# Mutational analysis of an antibody Fv designed against Fe(2+) transport protein A

The target is the putative Fe(2+) transport protein A of Helicobacter pylori.

Target sequence: MTLNEAIKDKTYEIVEIANCDEALKKRFLSFGIHEGVQCTLLHSSMKKATLSIKINRIQVALRSHEAQYLIIKESAQE

Starting Fv, numbered sequentially along each chain: VH: QVQLQESGPGLVKPSQTLSLTCSFSGFSLSTLGSTVGWIRQPSGKGLEWLAHIYHVDLKFYNPSLKSRLTISKDTSKNQVSLKITSVTAADTAVYFCARTNPANWGLDSWGQGTLVTVSS VL: DIQMTQSTSSLSASVGDRVTITCRASQSIDELLNWYQQKPGKAVKLLIYWADDLQSGVPSRFSGSGSGTDYTLTISSLQQEDFATYFCQQTYTEEYTFGQGTKLEIK

Backbone model:
């Protein structure tokens, strides 16, 4: 499933970054996004085509078309 | 608290290179997704975005000025610099630096600006 | 390149008036639009992000609306301190662009 399909207040692990252009890969790196990192969906807006996530205690915003390249699984936490 | 301050030469002769430095405190450029950028405003005119840079050396430039602009950073000094080559009177403006907030992409902290005049 | 147009360069109003400032994008920008306030001698201030979200510390008399290409900033009851120049800005792309600005003057 992609990050666009995440549920609010749930924590996920990023398992894959799908093939995208080099500028977007660098933007992901700038957010601390890489395989194995955990993130929590804070908010998503279909109207604004944006998602807000928490990574390393920092809130960052992604465009919905960016988030489609982030493949996730549910975190194995209690 | 977040603060940014521009420093520049004040006066530059035509055809020379304009160099600007933004010194900031209250945040680090290594903060995830943050950028520092440059905006200018000629007297009595609007705002023109020039460039911004991420800590991962990802840079974006105003397409109409890209051939004359170079943005760079010194993370250890909390500084971001801009160079504009081959200046003319059209480059006379107040130059601002500002931070983009990665949570909403707003320019939520601006310096007070520094006036640069291009004159013979 | 996305052009932002504020068709009104200046607007006169009185304290207590309801004021609307408009901004048009050359293409749809999916509500990725910010509003800024500029006063002489003061730092530029972010008012509204993503078309209708109020920045922390901004008075509730400021509001934003719009979709697609057409956006507005509204001041519901103008105060003395609101006389300033207002700029819209798109963040749909990394190559940001601003509107030309609308100067709000005392009548």
């Amino acid at each position: 499933m992609t990050l666009n399909e995440a549920i609010k207040d749930k924590t996920y692990e990023i398992v894959e970054i799908a093939n995208c252009d080099e500028a977007l890969k660098k933007r992901f790196l700038s957010f601390g996004i890489h395989e194995g990192v955990q993130c929590t969906l804070l908010h998503s807006s279909m109207k604004k085509a944006t998602l807000s996530i928490k990574i390393n205690r920092i809130q960052v915003a992604l465009r919905s078309h960016e988030a489609q390249y982030l493949i996730i699984k549910e975190s194995a936490q209690e | 608290q977040v603060q940014l301050q521009e420093s520049g030469p004040g006066l530059v002769k035509p055809s020379q290179t304009l160099s600007l430095t933004c010194s900031f405190s209250g945040f680090s450029l290594s903060t995830l997704g943050s950028t520092v950028g440059w905006i200018r405003q000629p007297s009595g005119k609007g705002l023109e975005w020039l460039a911004h840079i991420y800590h991962v050396d990802l840079k974006f430039y105003n397409p109409s000025l890209k051939s004359r602009l170079t943005i760079s950073k010194d993370t250890s000094k909390n500084q971001v610099s801009l160079k504009i080559t081959s200046v003319t009177a059209a480059d006379t403006a107040v130059y601002f630096c500002a931070r983009t907030n990665p949570a909403n992409w707003g320019l939520d902290s601006w310096g007070q600006g520094t006036l640069v005049t291009v004159s013979s | 390149d996305i052009q932002m147009t504020q068709s009104t360069s200046s607007l006169s109003a009185s304290v207590g008036d309801r004021v609307t400032i408009t901004c048009r994008a050359s293409q749809s920008i999916d509500e990725l639009l910010n509003w800024y306030q500029q006063k002489p001698g003061k730092a530029v201030k972010l008012l509204i992000y993503w078309a209708d979200d109020l920045q922390s510390g901004v008075p509730s008399r400021f509001s934003g609306s719009g979709s697609g290409t057409d956006y507005t900033l509204t001041i519901s009851s103008l105060q003395q301190e609101d006389f300033a120049t207002y700029f819209c800005q798109q963040t749909y792309t990394e190559e940001y662009t601003f509107g030309q600005g609308t100067k709000l003057e005392i009548k």

None of these binders has been made or assayed, and all structures and effects on binding are computed predictions.

1. The first design tries VH Tyr54Glu in CDR-H2, and predicted binding drops relative to the starting Fv, which remains the reference. The tyrosine hydrogen-bonds to target Arg27 and rests against Ser30 in the same helix. Glutamate could in principle pair with the arginine, but the mutant cannot be placed reliably, so a need for the aromatic ring is only an inference.

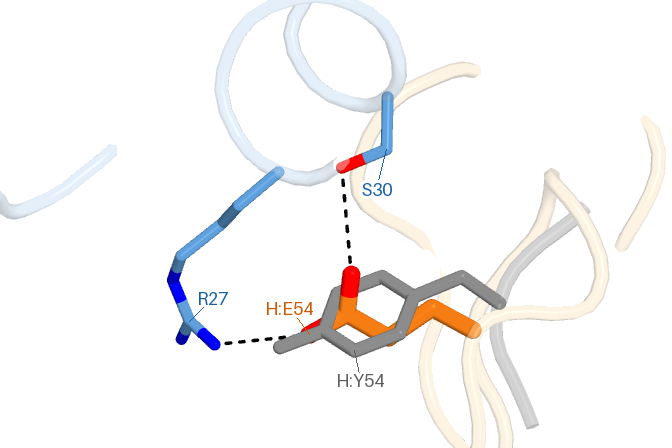
VH Tyr54Glu with target Arg27 and Ser30, showing the old side chain in gray, the new one in orange and the target residues in blue. Here and below, any dashes link polar atoms that lie close in one sampled model; a bond that most other predictions lack is treated as absent in the text.

2. With VH Pro102Phe in CDR-H3, predicted affinity stays about where it was. The main-chain hydrogen bond to target Ala61 survives, and the new ring meets target Arg27 and Phe31. The site appears to have room for a larger side chain without rewarding it, and the reference keeps proline.

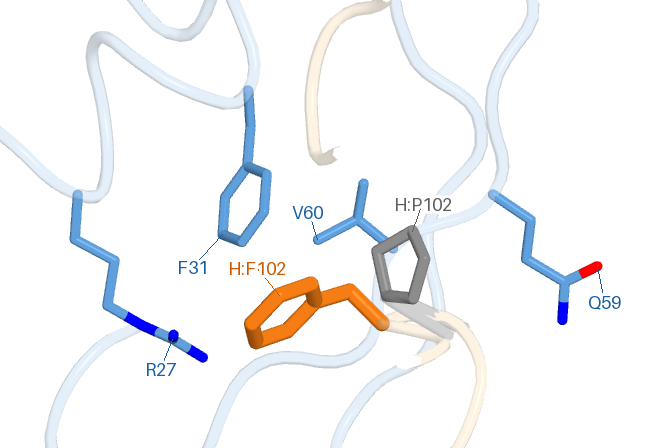
VH Pro102Phe with target Arg27, Phe31, Gln59 and Val60.

3. Once VH Trp105Phe is in CDR-H3, affinity is expected to be higher. Tryptophan lies against target Thr50, Ala61, Leu62 and Arg63; phenylalanine exchanges Thr50 for Arg27 and keeps the rest. VH Tyr54 also settles against target Arg27. The smaller ring may fit better between the arginines, whose long side chains suit an aromatic neighbour. This design becomes the reference.

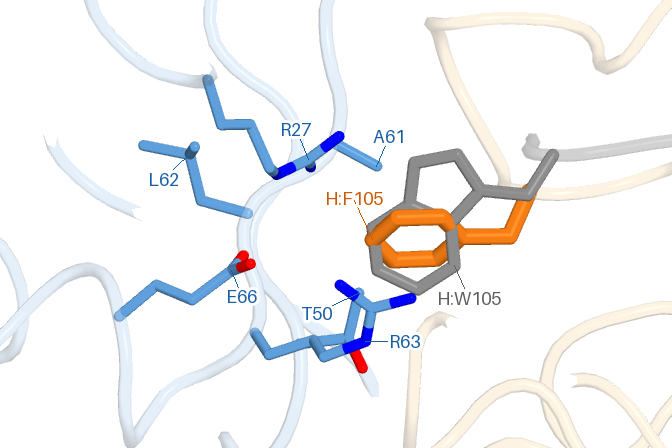
VH Trp105Phe with target Arg27, Thr50, Ala61, Leu62 and Arg63.

4. Owing to VH Leu58Asp in CDR-H2, the modelled complex weakens. Leucine covers target Ala23, Lys26 and Arg27, which aspartate hardly reaches. The hydrogen bonds from VH Gly33 to target Ser30 and from VH Tyr54 to target Arg27 also disappear. Although basic, this helix face seems to favor nonpolar contact along its side chains over a short acid. Leucine is retained.

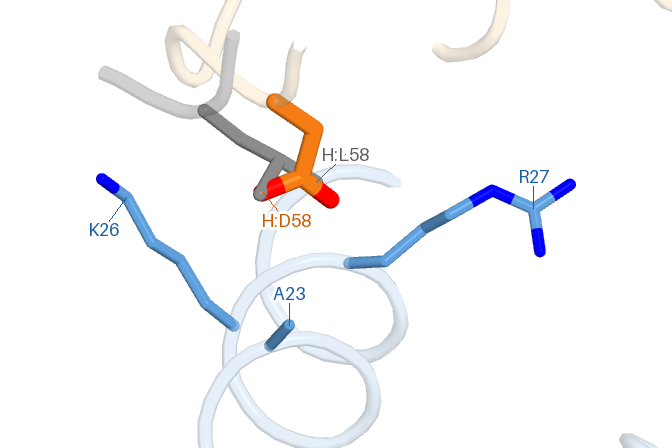
VH Leu58Asp beside target Ala23, Lys26 and Arg27.

5. As long as VH Gly33Ala/VL Asp30Arg is included, the binder is predicted to track the reference closely. In CDR-H1, alanine touches target Phe31 but loses glycine's main-chain hydrogen bond to Ser30. In CDR-L1, arginine stays against target Ala49 and adds a hydrogen bond to Ser64. Gains and losses may cancel, and neither mutation is carried forward.

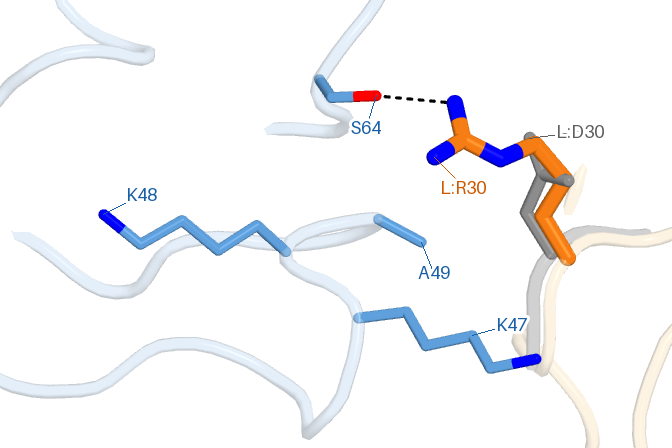
VL Asp30Arg with target Lys47, Lys48, Ala49 and Ser64.

6. This design tries VH Leu32Phe/His55Trp, and binding holds steady in the model. In CDR-H1, position 32 shifts its contact from target Phe31 to Ile58. In CDR-H2, histidine rests on target Ser30, whereas tryptophan only grazes Leu29 and Ser30. The larger rings seem to find no better fit, and the reference stands.

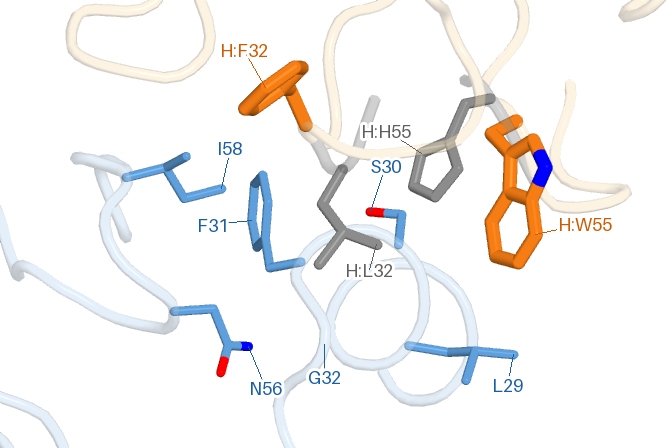
VH Leu32Phe/His55Trp with target Leu29, Ser30, Phe31 and Ile58.

7. With VL Glu94Asp in CDR-L3, computed affinity is essentially unchanged. Either acid forms salt bridges with target Arg27 and Arg63. The shorter one avoids the nearby negative charge of target Glu66, but VH His55 loses contact with target Ser30, and VH Phe105 with target Arg27, perhaps offsetting that relief. Glutamate stays.

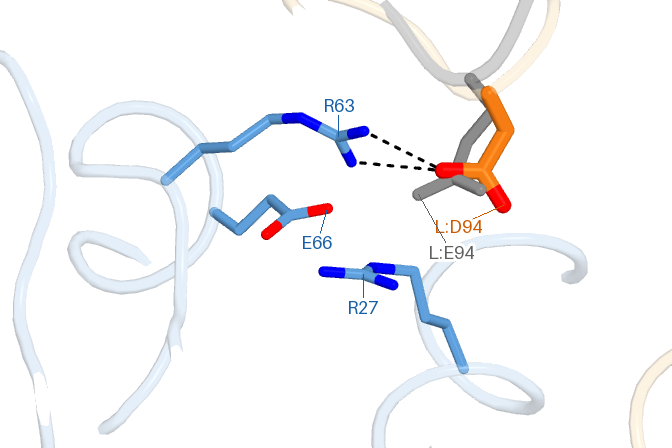
VL Glu94Asp with target Arg27, Arg63 and Glu66.

8. Once VH His55Gln/Phe60Ile is in CDR-H2, affinity is expected to be much the same. Glutamine remains against target Ser30 and hydrogen-bonds to its backbone. Phenylalanine at position 60 only brushes target Ala23, and isoleucine makes no lasting contact. Little of importance seems to change, and the pair is not adopted.

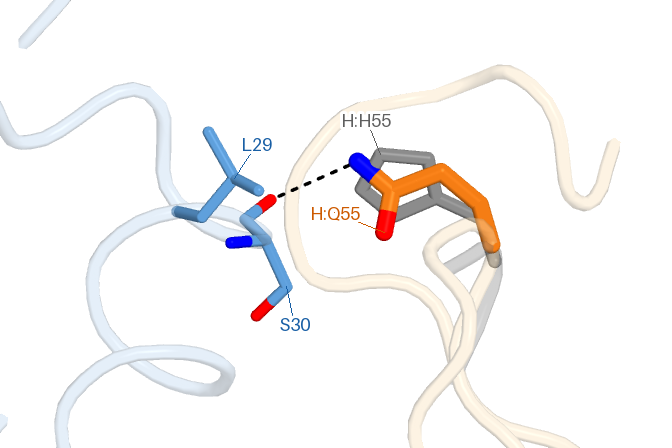
VH His55Gln beside target Leu29 and Ser30.

9. Owing to VL Asp30Met in CDR-L1, the predicted complex weakens slightly. Both side chains touch target Ala49, so the local contacts do not explain the decline. Elsewhere, VH Tyr54 no longer leans on target Arg27, although the same loss accompanies a neutral result in design 5. The reference keeps aspartate.

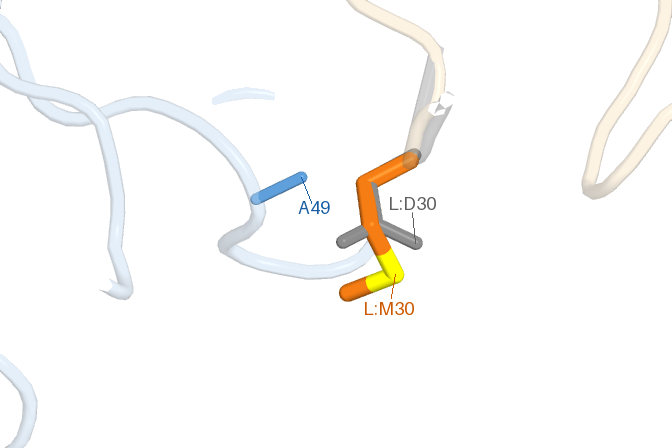
VL Asp30Met beside target Ala49.

10. With VL Tyr92Phe included in CDR-L3, the binder is expected to stay level with the reference. Both rings lie against target His65, and both residues make a backbone hydrogen bond to target Arg63; phenylalanine adds one to His65. The tyrosine hydroxyl appears dispensable, but removing it offers no clear advantage, and the mutation is set aside.

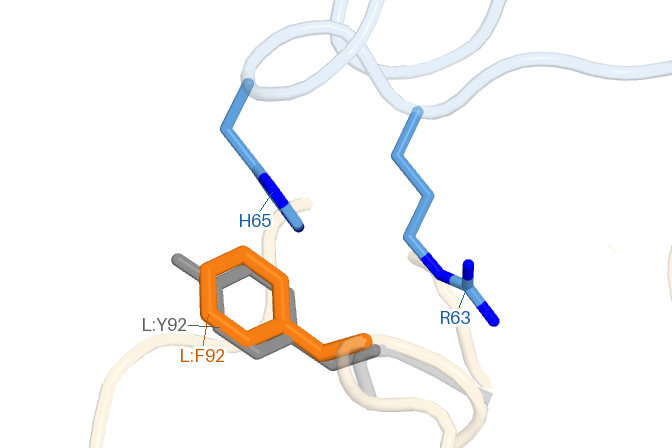
VL Tyr92Phe with target Arg63 and His65.

11. This design tries VH Pro102Val/VL Tyr92Gln, and modelled binding rises. Valine preserves the main-chain hydrogen bond to target Ala61 and adds nonpolar contact with Phe31. Glutamine keeps the backbone bond to target Arg63 while giving up the ring's contact with His65, and VL Trp50 gains contact with target Ser44. This comparison cannot divide the credit, and reaching target Phe31 is not enough in design 2. Both mutations enter the reference.

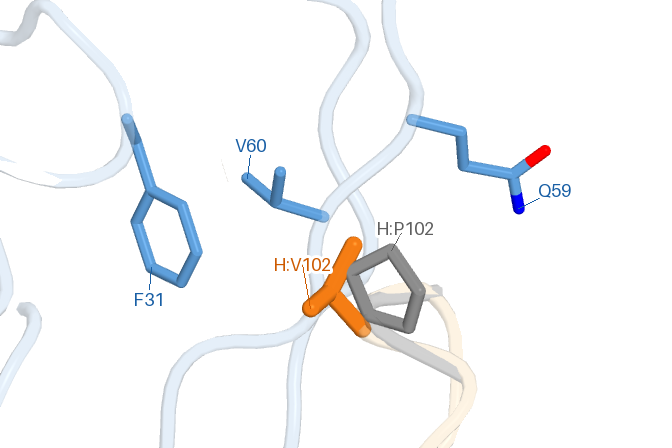
VH Pro102Val with target Phe31, Gln59 and Val60.

12. With VL Glu31Asp in CDR-L1, predicted affinity remains about the same. Glutamate lies along target Lys47, whereas aspartate hydrogen-bonds to Ser45 and the backbone of Met46 in the same loop. The loop apparently accommodates either acid, and the reference is unchanged.

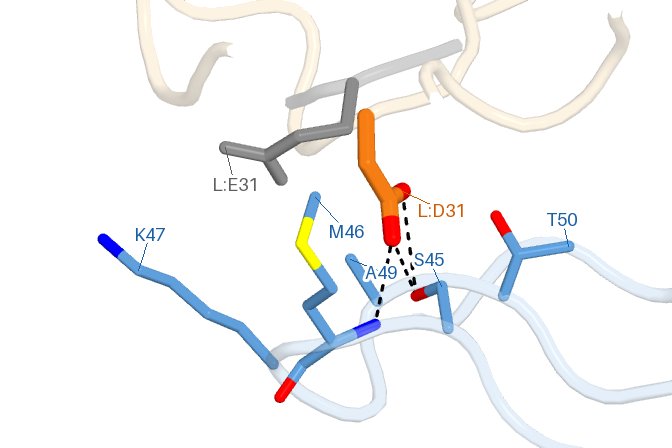
VL Glu31Asp with target Ser45, Met46 and Lys47.

13. Once VL Asp53Glu is in CDR-L2, computed affinity shows little change. The longer acid hydrogen-bonds to target His43, which aspartate scarcely reaches. Meanwhile VH Leu32 loses contact with target Phe31, and VH Val56 with target Leu29. These losses, or competition from water for the new bond, may account for the lack of benefit. Aspartate is kept.

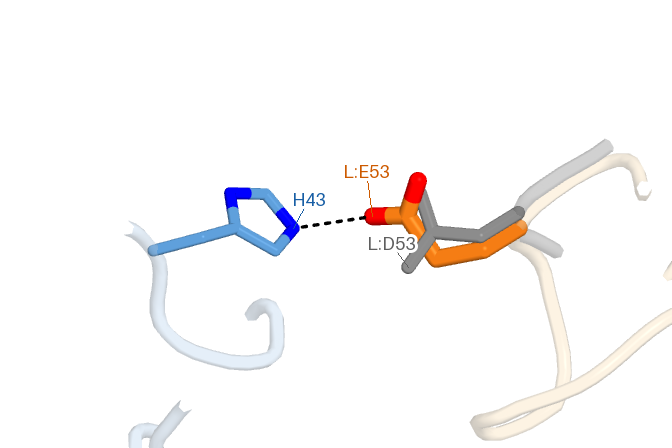
VL Asp53Glu beside target His43.

14. Following VH Phe60Arg/Val102Met, the modelled complex is about as stable as before. Arginine gives up phenylalanine's contact with target Ala23 and finds no consistent partner. Methionine reproduces valine's contact with target Phe31 and its main-chain bond to Ala61, again suggesting that VH position 102 accepts varied nonpolar side chains. Neither mutation is kept.

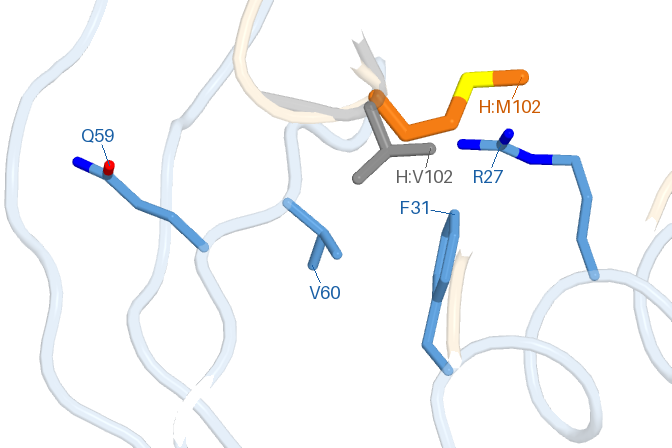
VH Val102Met with target Arg27, Phe31, Gln59 and Val60.

15. As long as VH Phe105Asn is included in CDR-H3, the binder is predicted to underperform the reference. Phenylalanine sits against target Arg27, Ala61 and Arg63, with which the small polar amide makes only marginal contact. VL Leu32 also parts from target Arg63, and VL Trp50 from target His43 and Ser44. Together with design 3, this suggests a site best filled by a ring of moderate size. Phenylalanine is retained.

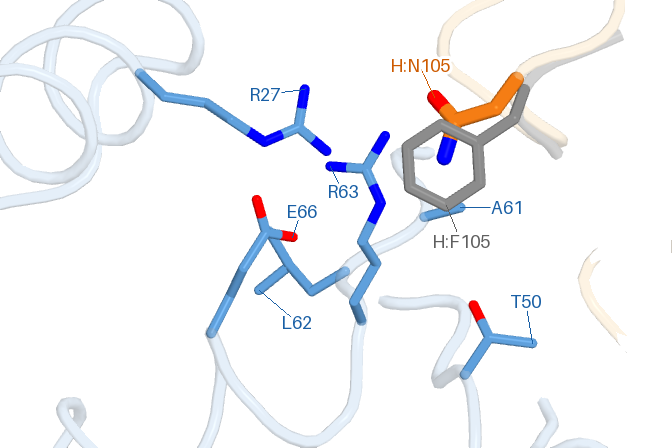
VH Phe105Asn with target Arg27, Ala61, Leu62 and Arg63.

16. This design tries VH Thr35Val in CDR-H1, and predicted binding rises slightly. Neither residue touches the target consistently, so the contacts offer no explanation. Replacing a hydroxyl with a methyl group might improve packing within the Fv. This design becomes the reference.

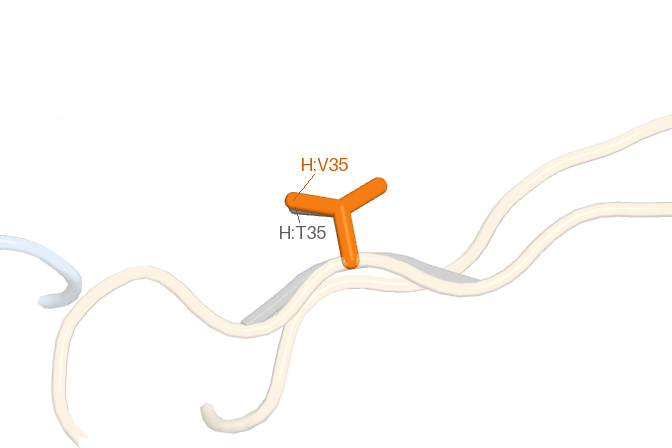
VH Thr35Val, with no target residue near enough to be drawn.

17. Owing to VL Gln92Tyr, which restores the starting residue in CDR-L3, the modelled complex weakens. The backbone bond to target Arg63 persists, the ring regains target His65, and further contacts appear elsewhere, none of which explains the loss. The reversion does isolate VL position 92: glutamine is favored in this background and probably contributes to the gain in design 11. It stays in the reference.

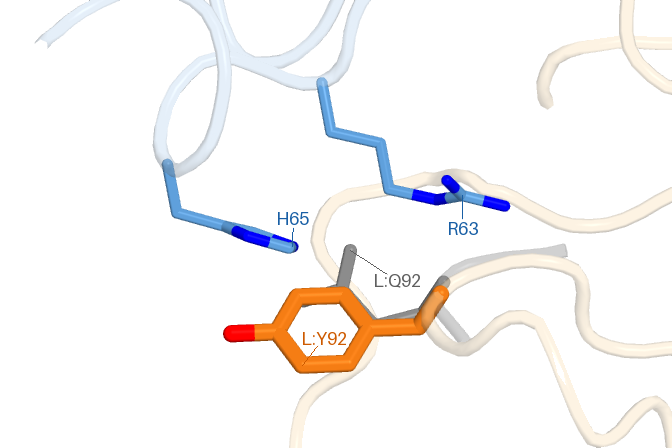
VL Gln92Tyr with target Arg63 and His65.

The best design overall is design 16, which carries VH Thr35Val/Pro102Val/Trp105Phe and VL Tyr92Gln. It is predicted to bind far better than the starting Fv, although its interface is modelled with only moderate confidence.

Final sequence: VH: QVQLQESGPGLVKPSQTLSLTCSFSGFSLSTLGSVVGWIRQPSGKGLEWLAHIYHVDLKFYNPSLKSRLTISKDTSKNQVSLKITSVTAADTAVYFCARTNVANFGLDSWGQGTLVTVSS VL: DIQMTQSTSSLSASVGDRVTITCRASQSIDELLNWYQQKPGKAVKLLIYWADDLQSGVPSRFSGSGSGTDYTLTISSLQQEDFATYFCQQTQTEEYTFGQGTKLEIK

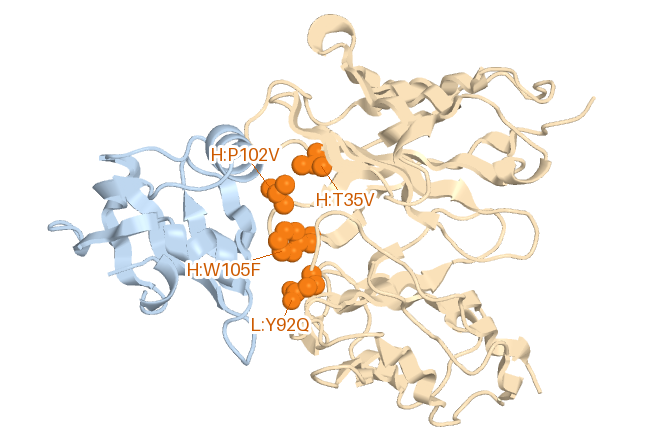
The final complex, with the target in pale blue, the binder in pale orange and the side chains that differ from the start as orange spheres.

The predictions favor a binder that engages target Arg27 and Arg63 together, with phenylalanine at VH 105 against both and an acid of either length at VL 94 bridging them. Along the target helix from Ala23 to Phe31, they favor tyrosine at VH 54 and leucine at VH 58. Backbone hydrogen bonds link VH 102 to target Ala61, and VL 91 and 92 to target Arg63. Several nonpolar side chains suit VH 102, glutamine is preferred to tyrosine at VL 92, and valine helps slightly at VH 35, away from direct contact.

The changes to avoid are glutamate at VH 54 and aspartate at VH 58, despite the nearby positive charge, along with either a bulkier ring or a small amide at VH 105 and, more mildly, methionine at VL 30. Larger rings at VH 32 and 55, or extra hydrogen bonds from VL 31 and 53, bring no predicted gain in affinity.